# An antibody Fv against a fly Kazal-like domain

A tyrosine in a target loop lay between the antibody's two chains, touched by both. It belonged to a Kazal-like domain-containing protein from Sophophora, where loops, strands and a helix made up the binding site. All structures and binding effects described here came from computation rather than experiment.

Target: MHMLLNVLLVSLVLGQVSARCPERCPDTEEVVWARSPFCNAYRNKCYFDKAKCQNPELTITSKFECQKYCATSCGAVYQPTGGIYNGVLKKFSNECEKLAHSCITGETFVDI

Starting Fv, numbered sequentially along each chain: VH: DVQLQESGPGLVKPSQSLSLTCTVTGYSIDRDYNSNWIRQFPGNELEWMGYISYYGRTYYNPSLKSRISITRDTSKNQFFLQLNPVTTEDTATYYCARDFFLELDDGYWGQGTLVTVSA VL: DIKMTQSPSLMSASPGEKVTMTCSASSSVKYFYWYQQKPRSSPKPWIYLASNLVSGVPARFSGSGSGTSYSLTISSMEAEDAATYYCQQDKSASMTFGAGTKLEIK

Here is the predicted structure of the unmutated complex.
Amino acid sequence: MHMLLNVLLVSLVLGQVSARCPERCPDTEEVVWARSPFCNAYRNKCYFDKAKCQNPELTITSKFECQKYCATSCGAVYQPTGGIYNGVLKKFSNECEKLAHSCITGETFVDI
Amino acid sequence: DVQLQESGPGLVKPSQSLSLTCTVTGYSIDRDYNSNWIRQFPGNELEWMGYISYYGRTYYNPSLKSRISITRDTSKNQFFLQLNPVTTEDTATYYCARDFFLELDDGYWGQGTLVTVSA
Amino acid sequence: DIKMTQSPSLMSASPGEKVTMTCSASSSVKYFYWYQQKPRSSPKPWIYLASNLVSGVPARFSGSGSGTSYSLTISSMEAEDAATYYCQQDKSASMTFGAGTKLEIK
């Protein structure tokens, strides 16, 4: 009875901690390449961890292998997103288009 | 230097098609920037009409979706507006513009061209 | 569509006065901008993402706000600031402008 309750309480605490995703990431550019199944380029490990929290199947790969799988088309849904790269603010029509651009170019954005 | 220049007929009859050209110099329309059409009515109200993205995808104001077409010719660095059919309520100054929403220092508009729709 | 309401529609200010104009949205917006337009000229981007000045905009301008309520402030009015100012929002499928605030010099 006591051991089952303690295991349950520890699991709840650990589950609560592991369910928390980074909300803010540093601006450092240390690009992480990852797929599931499409390739995406992430500005740094923190951005990758945030994405993996939403998609646990996301797997780190090399740039060369990853870029073989950049998305080539996206839906015509207008839900604009954007970010800053080298001091330049850029807008994309949706998240798919932003991720495709980053995959193709290696340019990764700081969230705004 | 970046320049956008609108051209086309200044007078169009109701029920016909309005066609405008934007000629772009100083950057390539298929690289980094979306190509917009915006109009300003005689009462000064502004309306975003739509854009064609640098990768060739179009996004239209839902209010115009049945009447609007935006296309481009990347070899001439030009993009186009077609609005069909028009009514007298389409009388406005028409602007072409580069990515005026998010770009630091890069919100370039053409000088505008007045299109009058009348019998 | 998100309706943008600017207030006042017309205002005047003397040189050196502080000017504040407002823009409210019918629901929360994602991206928010201000434009300046002078007669016989195209609108010019002025303030982007609610509070950032476009390059070349004088430092006496500022923008603030979030959600549904935004404002543009001129700390000290100058004659060259007489113009019409438009707000604009950008969110999914809904991209709209306010009707403008015309600012005149007294």

That tyrosine was target Y78. Beside it, target K90 and K91 formed salt bridges with heavy-chain D32 and light-chain D90, respectively.

## Heavy-chain S53->T + Y55->L

In CDR-H2, S53 had no steady contact, while Y55 hydrogen-bonded to target S93 and packed against E97. The mutant ranked better and became the running best.

T53 only grazed S93, and L55 only grazed E97. Heavy-chain R57, however, moved its backbone hydrogen bond from target C74 to T72 and gained a salt bridge with E97. Removing the bulky ring may have opened the way to that acid.

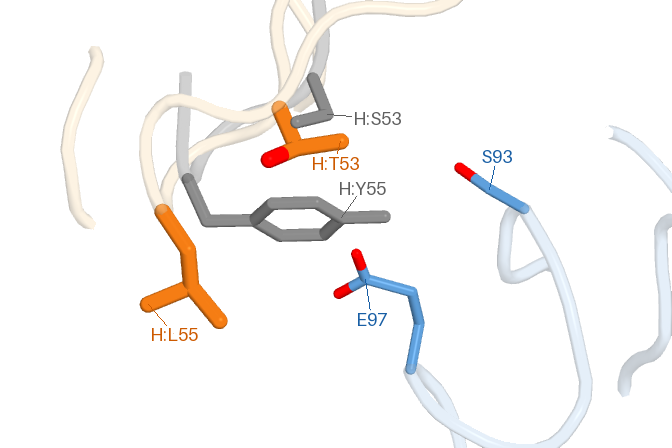
Heavy-chain S53->T + Y55->L near target S93 and E97, with old side chains gray, new ones orange and target residues blue. Here and below, any dashes link polar atoms that lie close in one sampled model; the text follows the consensus of the predictions, so the two can differ.

## Light-chain Y31->I

This CDR-L1 tyrosine packed against target P80 and K91 and hydrogen-bonded to the G82 backbone. Predicted binding was far weaker, and no reliable pose emerged. Isoleucine probably lacked the reach and flat face needed here, and it had no hydroxyl to offer.

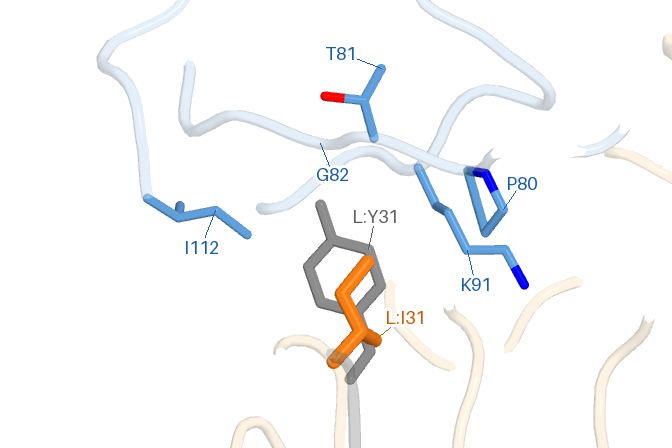
Light-chain Y31->I near target P80, G82 and K91.

## Light-chain D90->E

D90, in CDR-L3, hydrogen-bonded to target Y78 and paired with K91, packing against both. The substitution brought a large predicted loss, leaving the placement of the Fv uncertain. With the charge preserved, the extra methylene was the likely problem, pushing the carboxylate out of position between its partners.

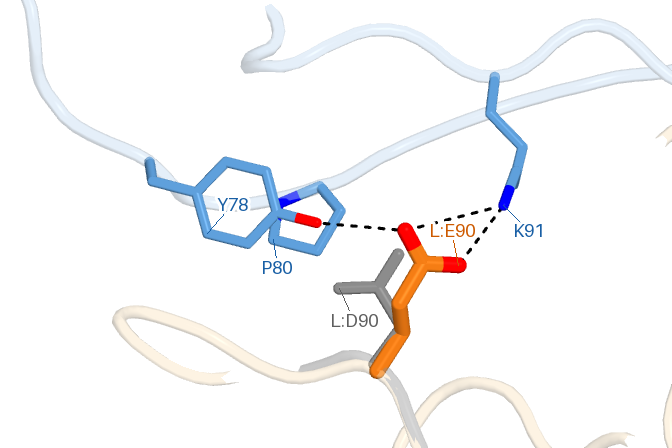
Light-chain D90->E near target Y78, P80 and K91.

## Heavy-chain F101->E + light-chain D90->F

F101, in CDR-H3, lay along target L89, K90 and K91, while D90 linked Y78 and K91. This mutant ranked far worse and could not be docked with confidence. Replacing the carboxylate at 90 with a ring plausibly left K91 without its partner, although F101->E may also have contributed.

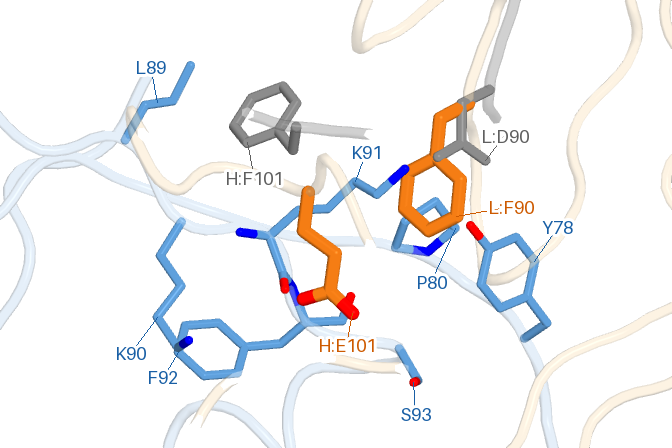
Heavy-chain F101->E + light-chain D90->F laid onto the earlier pose, near target Y78 and L89 to S93.

## Heavy-chain F101->Q

Here the phenylalanine resting on target L89 to K91 was changed alone. The substitution was predicted to be neutral and was not kept. Glutamine barely reached K91, suggesting that the ring's packing had added little.

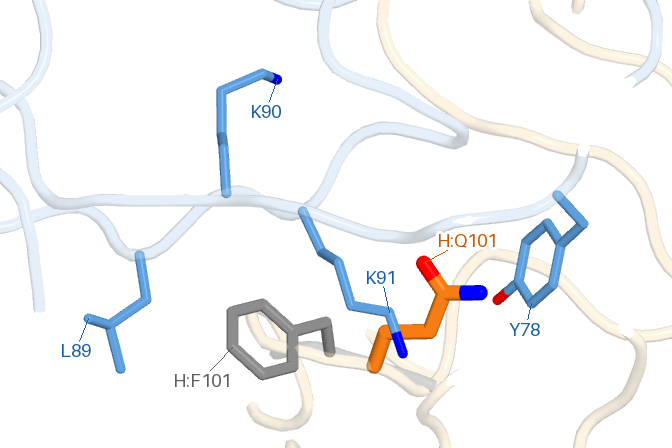
Heavy-chain F101->Q near target L89, K90 and K91.

## Heavy-chain R57->N + L102->R + light-chain A93->G

R57 bonded to the target T72 backbone, packed against S73 and paired with E97. L102, in CDR-H3, had no steady contact, and A93, in CDR-L3, made a backbone-to-backbone hydrogen bond with Y78. Together the substitutions gave a predicted gain and were carried forward.

N57 hydrogen-bonded to the T72 and C74 backbones and to E97, so a compact amide may have suited this spot better than a long cation. G93 kept the Y78 bond, light-chain S92 gained packing against Q79, and R102 settled against K90 despite their like charges. No single substitution could be credited.

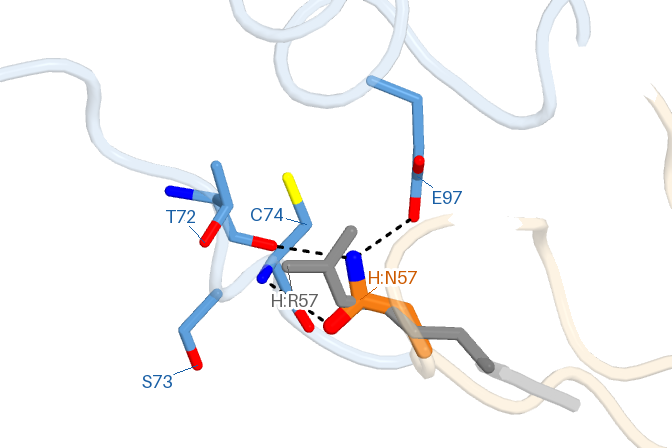
Heavy-chain R57->N near target T72, S73, C74 and E97.

## Heavy-chain L55->K + light-chain K91->V

L55 now packed against target T72 and I104, while the light-chain lysine, in CDR-L3, brushed Y78 and P80. The pair was expected to hurt badly, and the model found no convincing complex. A charge beside I104, or a branched residue next to light-chain D90, could have been responsible.

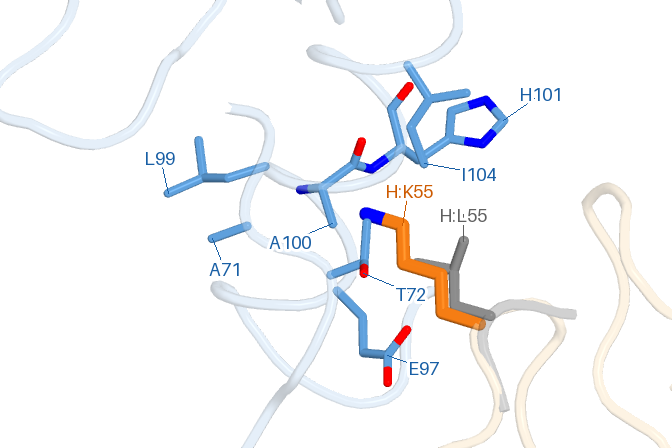
Heavy-chain L55->K laid onto the earlier pose, near target T72, E97 and I104.

## Heavy-chain E103->M + light-chain G93->F

E103, in CDR-H3, packed against target V88, and G93 held the backbone bond to Y78. The mutant ranked far worse.

The pose shifted: M103 lay against L89, while F93 only skimmed V77 and Y78 and lost the bond. Light-chain Y31 also let go of G82. Since alanine and glycine had both supported the Y78 bond, crowding by the ring seemed likely, though it was not tested alone.

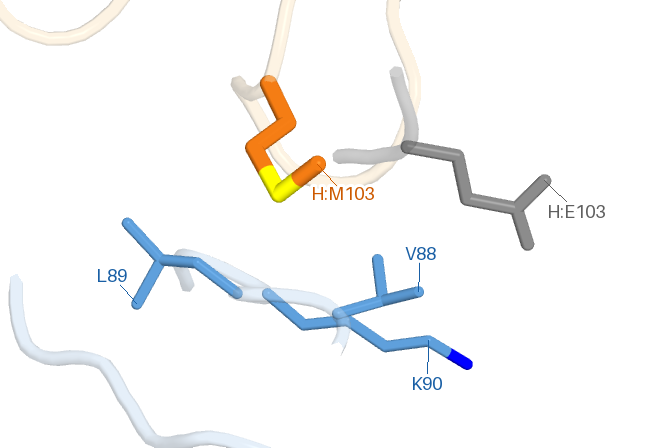
Heavy-chain E103->M near target V88, L89 and K90, with the old binder laid onto the new pose.

## Heavy-chain R31->S + F100->I

Neither R31 in CDR-H1 nor F100 in CDR-H3 touched the target steadily. Predicted binding was stronger, and this mutant became the running best. The new residues made no steady contact either, so the contacts left the gain unexplained.

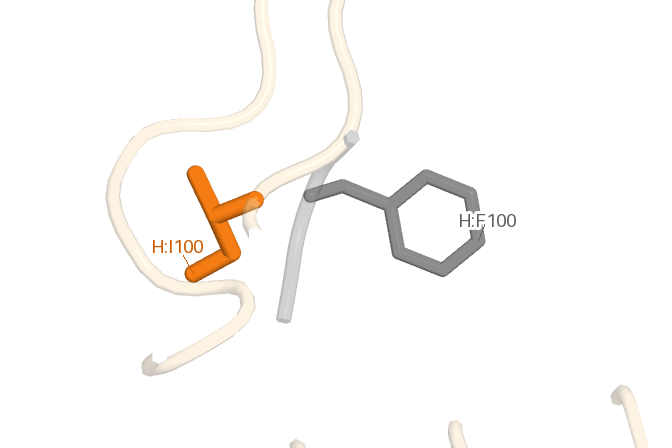
Heavy-chain F100->I, with the old binder laid onto the new pose and no target residue close enough to draw.

## Heavy-chain Y51->Q

Y51, in CDR-H2, packed against target Y78 and S93 and hydrogen-bonded to S93. The substitution was predicted to be beneficial and was kept.

Glutamine retained the hydrogen bond without the packing. Heavy-chain T53 gained a hydrogen bond to E97, heavy-chain Y59 packed against N94, and light-chain D90 against P80, although heavy-chain L55 lost I104. The slimmer side chain may have let its neighbours seat more closely.

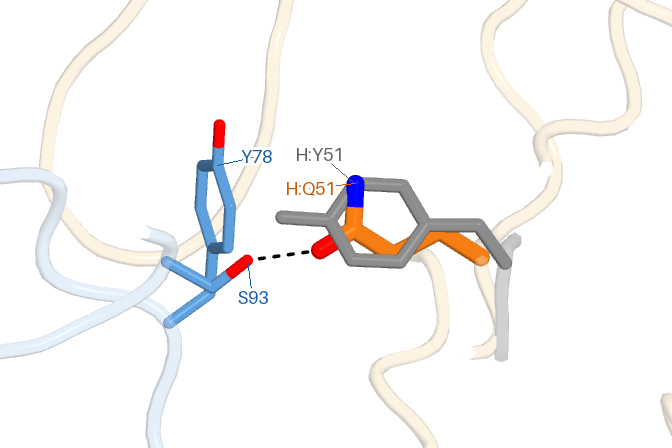
Heavy-chain Y51->Q near target Y78 and S93.

## Heavy-chain Y54->N + Y59->V

Both tyrosines sat in CDR-H2. Y54 packed against target H101 and hydrogen-bonded to it, while Y59 spanned A76 to Y78, S93, N94 and E97, hydrogen-bonding to N94 and E97. The predicted loss was large, with no dependable binding mode. The shorter side chains probably could not bridge the same distances.

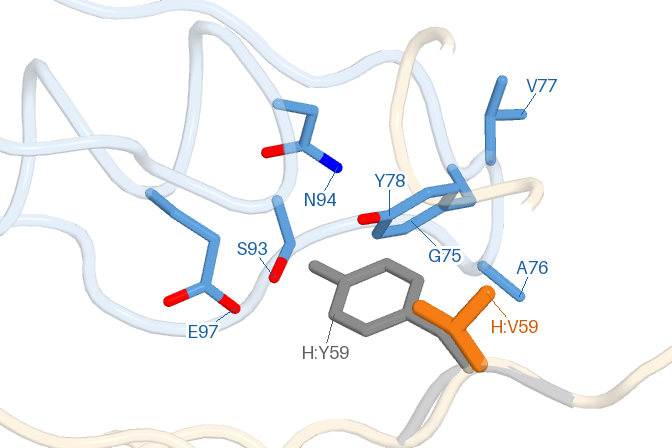
Heavy-chain Y59->V laid onto the earlier pose, near target A76 to Y78, S93, N94 and E97.

## Heavy-chain L55->P + light-chain L49->Y + S94->H

L55 rested on target T72, L49 in CDR-L2 packed against L89, and S94 in CDR-L3 grazed Y78. The combination ranked far worse, and its pose was unresolved. Proline may have distorted CDR-H2, or the larger light-chain residues may have crowded the target.

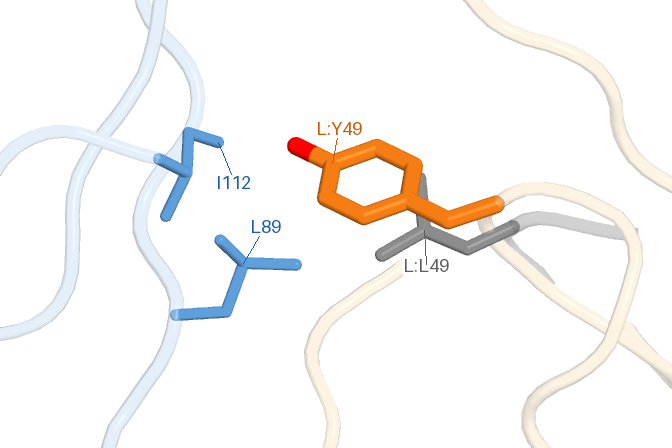
Light-chain L49->Y near target L89 and I112.

## Heavy-chain Y59->R + light-chain Y31->N + D90->N

Y59 covered the patch from target A76 to E97, Y31 held P80, G82 and K91, and D90 joined Y78 to K91. Predicted binding was much weaker, with no trustworthy structure. Losing the aromatic rings and the salt bridge together probably removed too much, though their shares could not be separated.

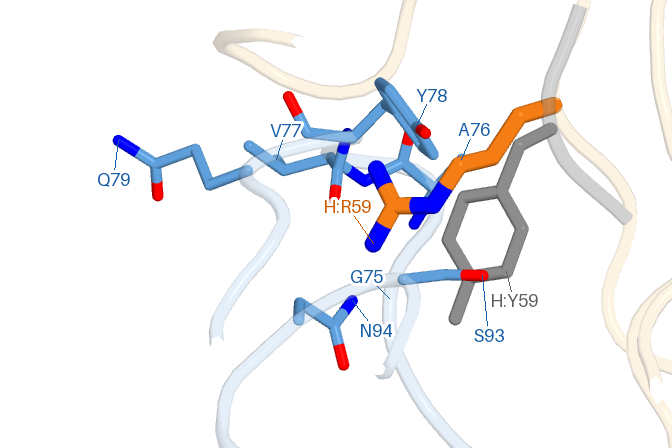
Heavy-chain Y59->R laid onto the earlier pose, near target A76 to Y78, S93 and N94.

## Heavy-chain L55->A + light-chain Y31->F

L55 packed against target T72, and Y31 lay on P80 and K91 with a hydrogen bond to the G82 backbone. This mutant ranked worse.

F31 kept the packing and added T81 but could not make the bond. A55 made no steady contact, and the heavy-chain bonds from T53 to E97 and from N57 to T72 disappeared. Either loss might explain the drop, while the surviving pose suggested that a ring at 31 preserved what isoleucine had not.

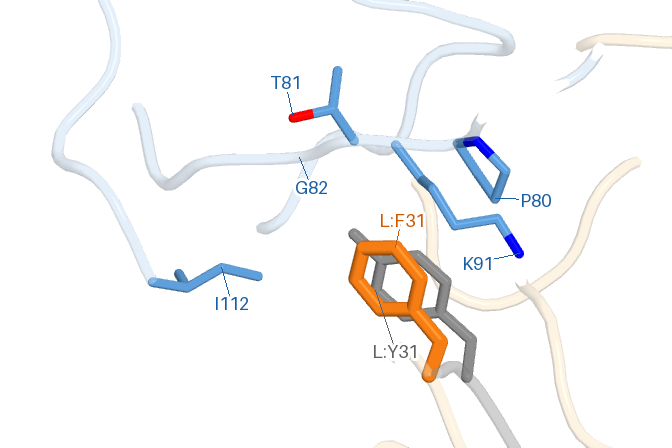
Light-chain Y31->F near target P80, T81, G82 and K91.

## Heavy-chain Y59->E

The tyrosine spanning target A76 to Y78, S93, N94 and E97 was now replaced alone. The substitution was predicted to be strongly deleterious.

Glutamate hydrogen-bonded to S93 and N94 but packed only against A76, and heavy-chain Q51 lost its bond to S93. The missing ring and a negative charge close to E97 probably both mattered.

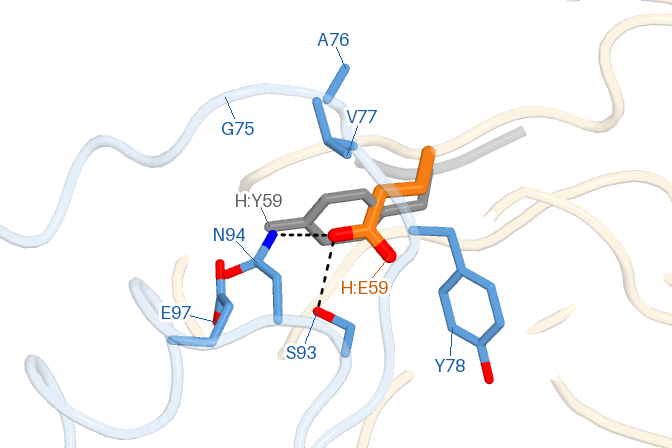
Heavy-chain Y59->E near target A76 to Y78, S93, N94 and E97.

## The final design

The best design overall was the one completed by Y51->Q. It carried heavy-chain R31->S + Y51->Q + S53->T + Y55->L + R57->N + F100->I + L102->R and light-chain A93->G. It ranked far better than the start, with a confidently predicted interface.

Final Fv: VH: DVQLQESGPGLVKPSQSLSLTCTVTGYSIDSDYNSNWIRQFPGNELEWMGQITYLGNTYYNPSLKSRISITRDTSKNQFFLQLNPVTTEDTATYYCARDIFRELDDGYWGQGTLVTVSA VL: DIKMTQSPSLMSASPGEKVTMTCSASSSVKYFYWYQQKPRSSPKPWIYLASNLVSGVPARFSGSGSGTSYSLTISSMEAEDAATYYCQQDKSGSMTFGAGTKLEIK

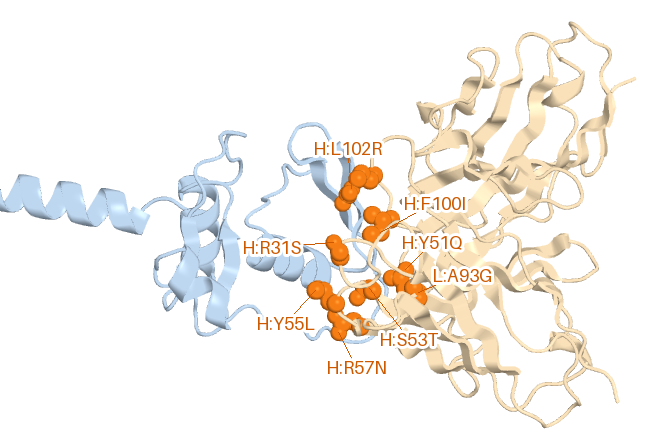
The final complex, with the target pale blue, the binder pale orange and side chains that differ from the start as orange spheres.

## What this target wants

The predictions favored three side chains, each costly to replace alone: tyrosine at heavy-chain 59 across target A76 to Y78, N94 and E97; tyrosine at light-chain 31 over P80 and G82; and aspartate at light-chain 90 between Y78 and K91. Around them, they favored compact polar residues at heavy-chain 51, 53 and 57 to hydrogen-bond with S93, E97 and the T72 and C74 backbones, leucine at heavy-chain 55, and a small residue at light-chain 93. Heavy-chain 101 tolerated the loss of its ring.

They argued against lengthening the acid at light-chain 90, giving up either of those tyrosines, placing an acid beside target E97 and, less certainly, adding bulk where CDR-L3 met the Y78 backbone.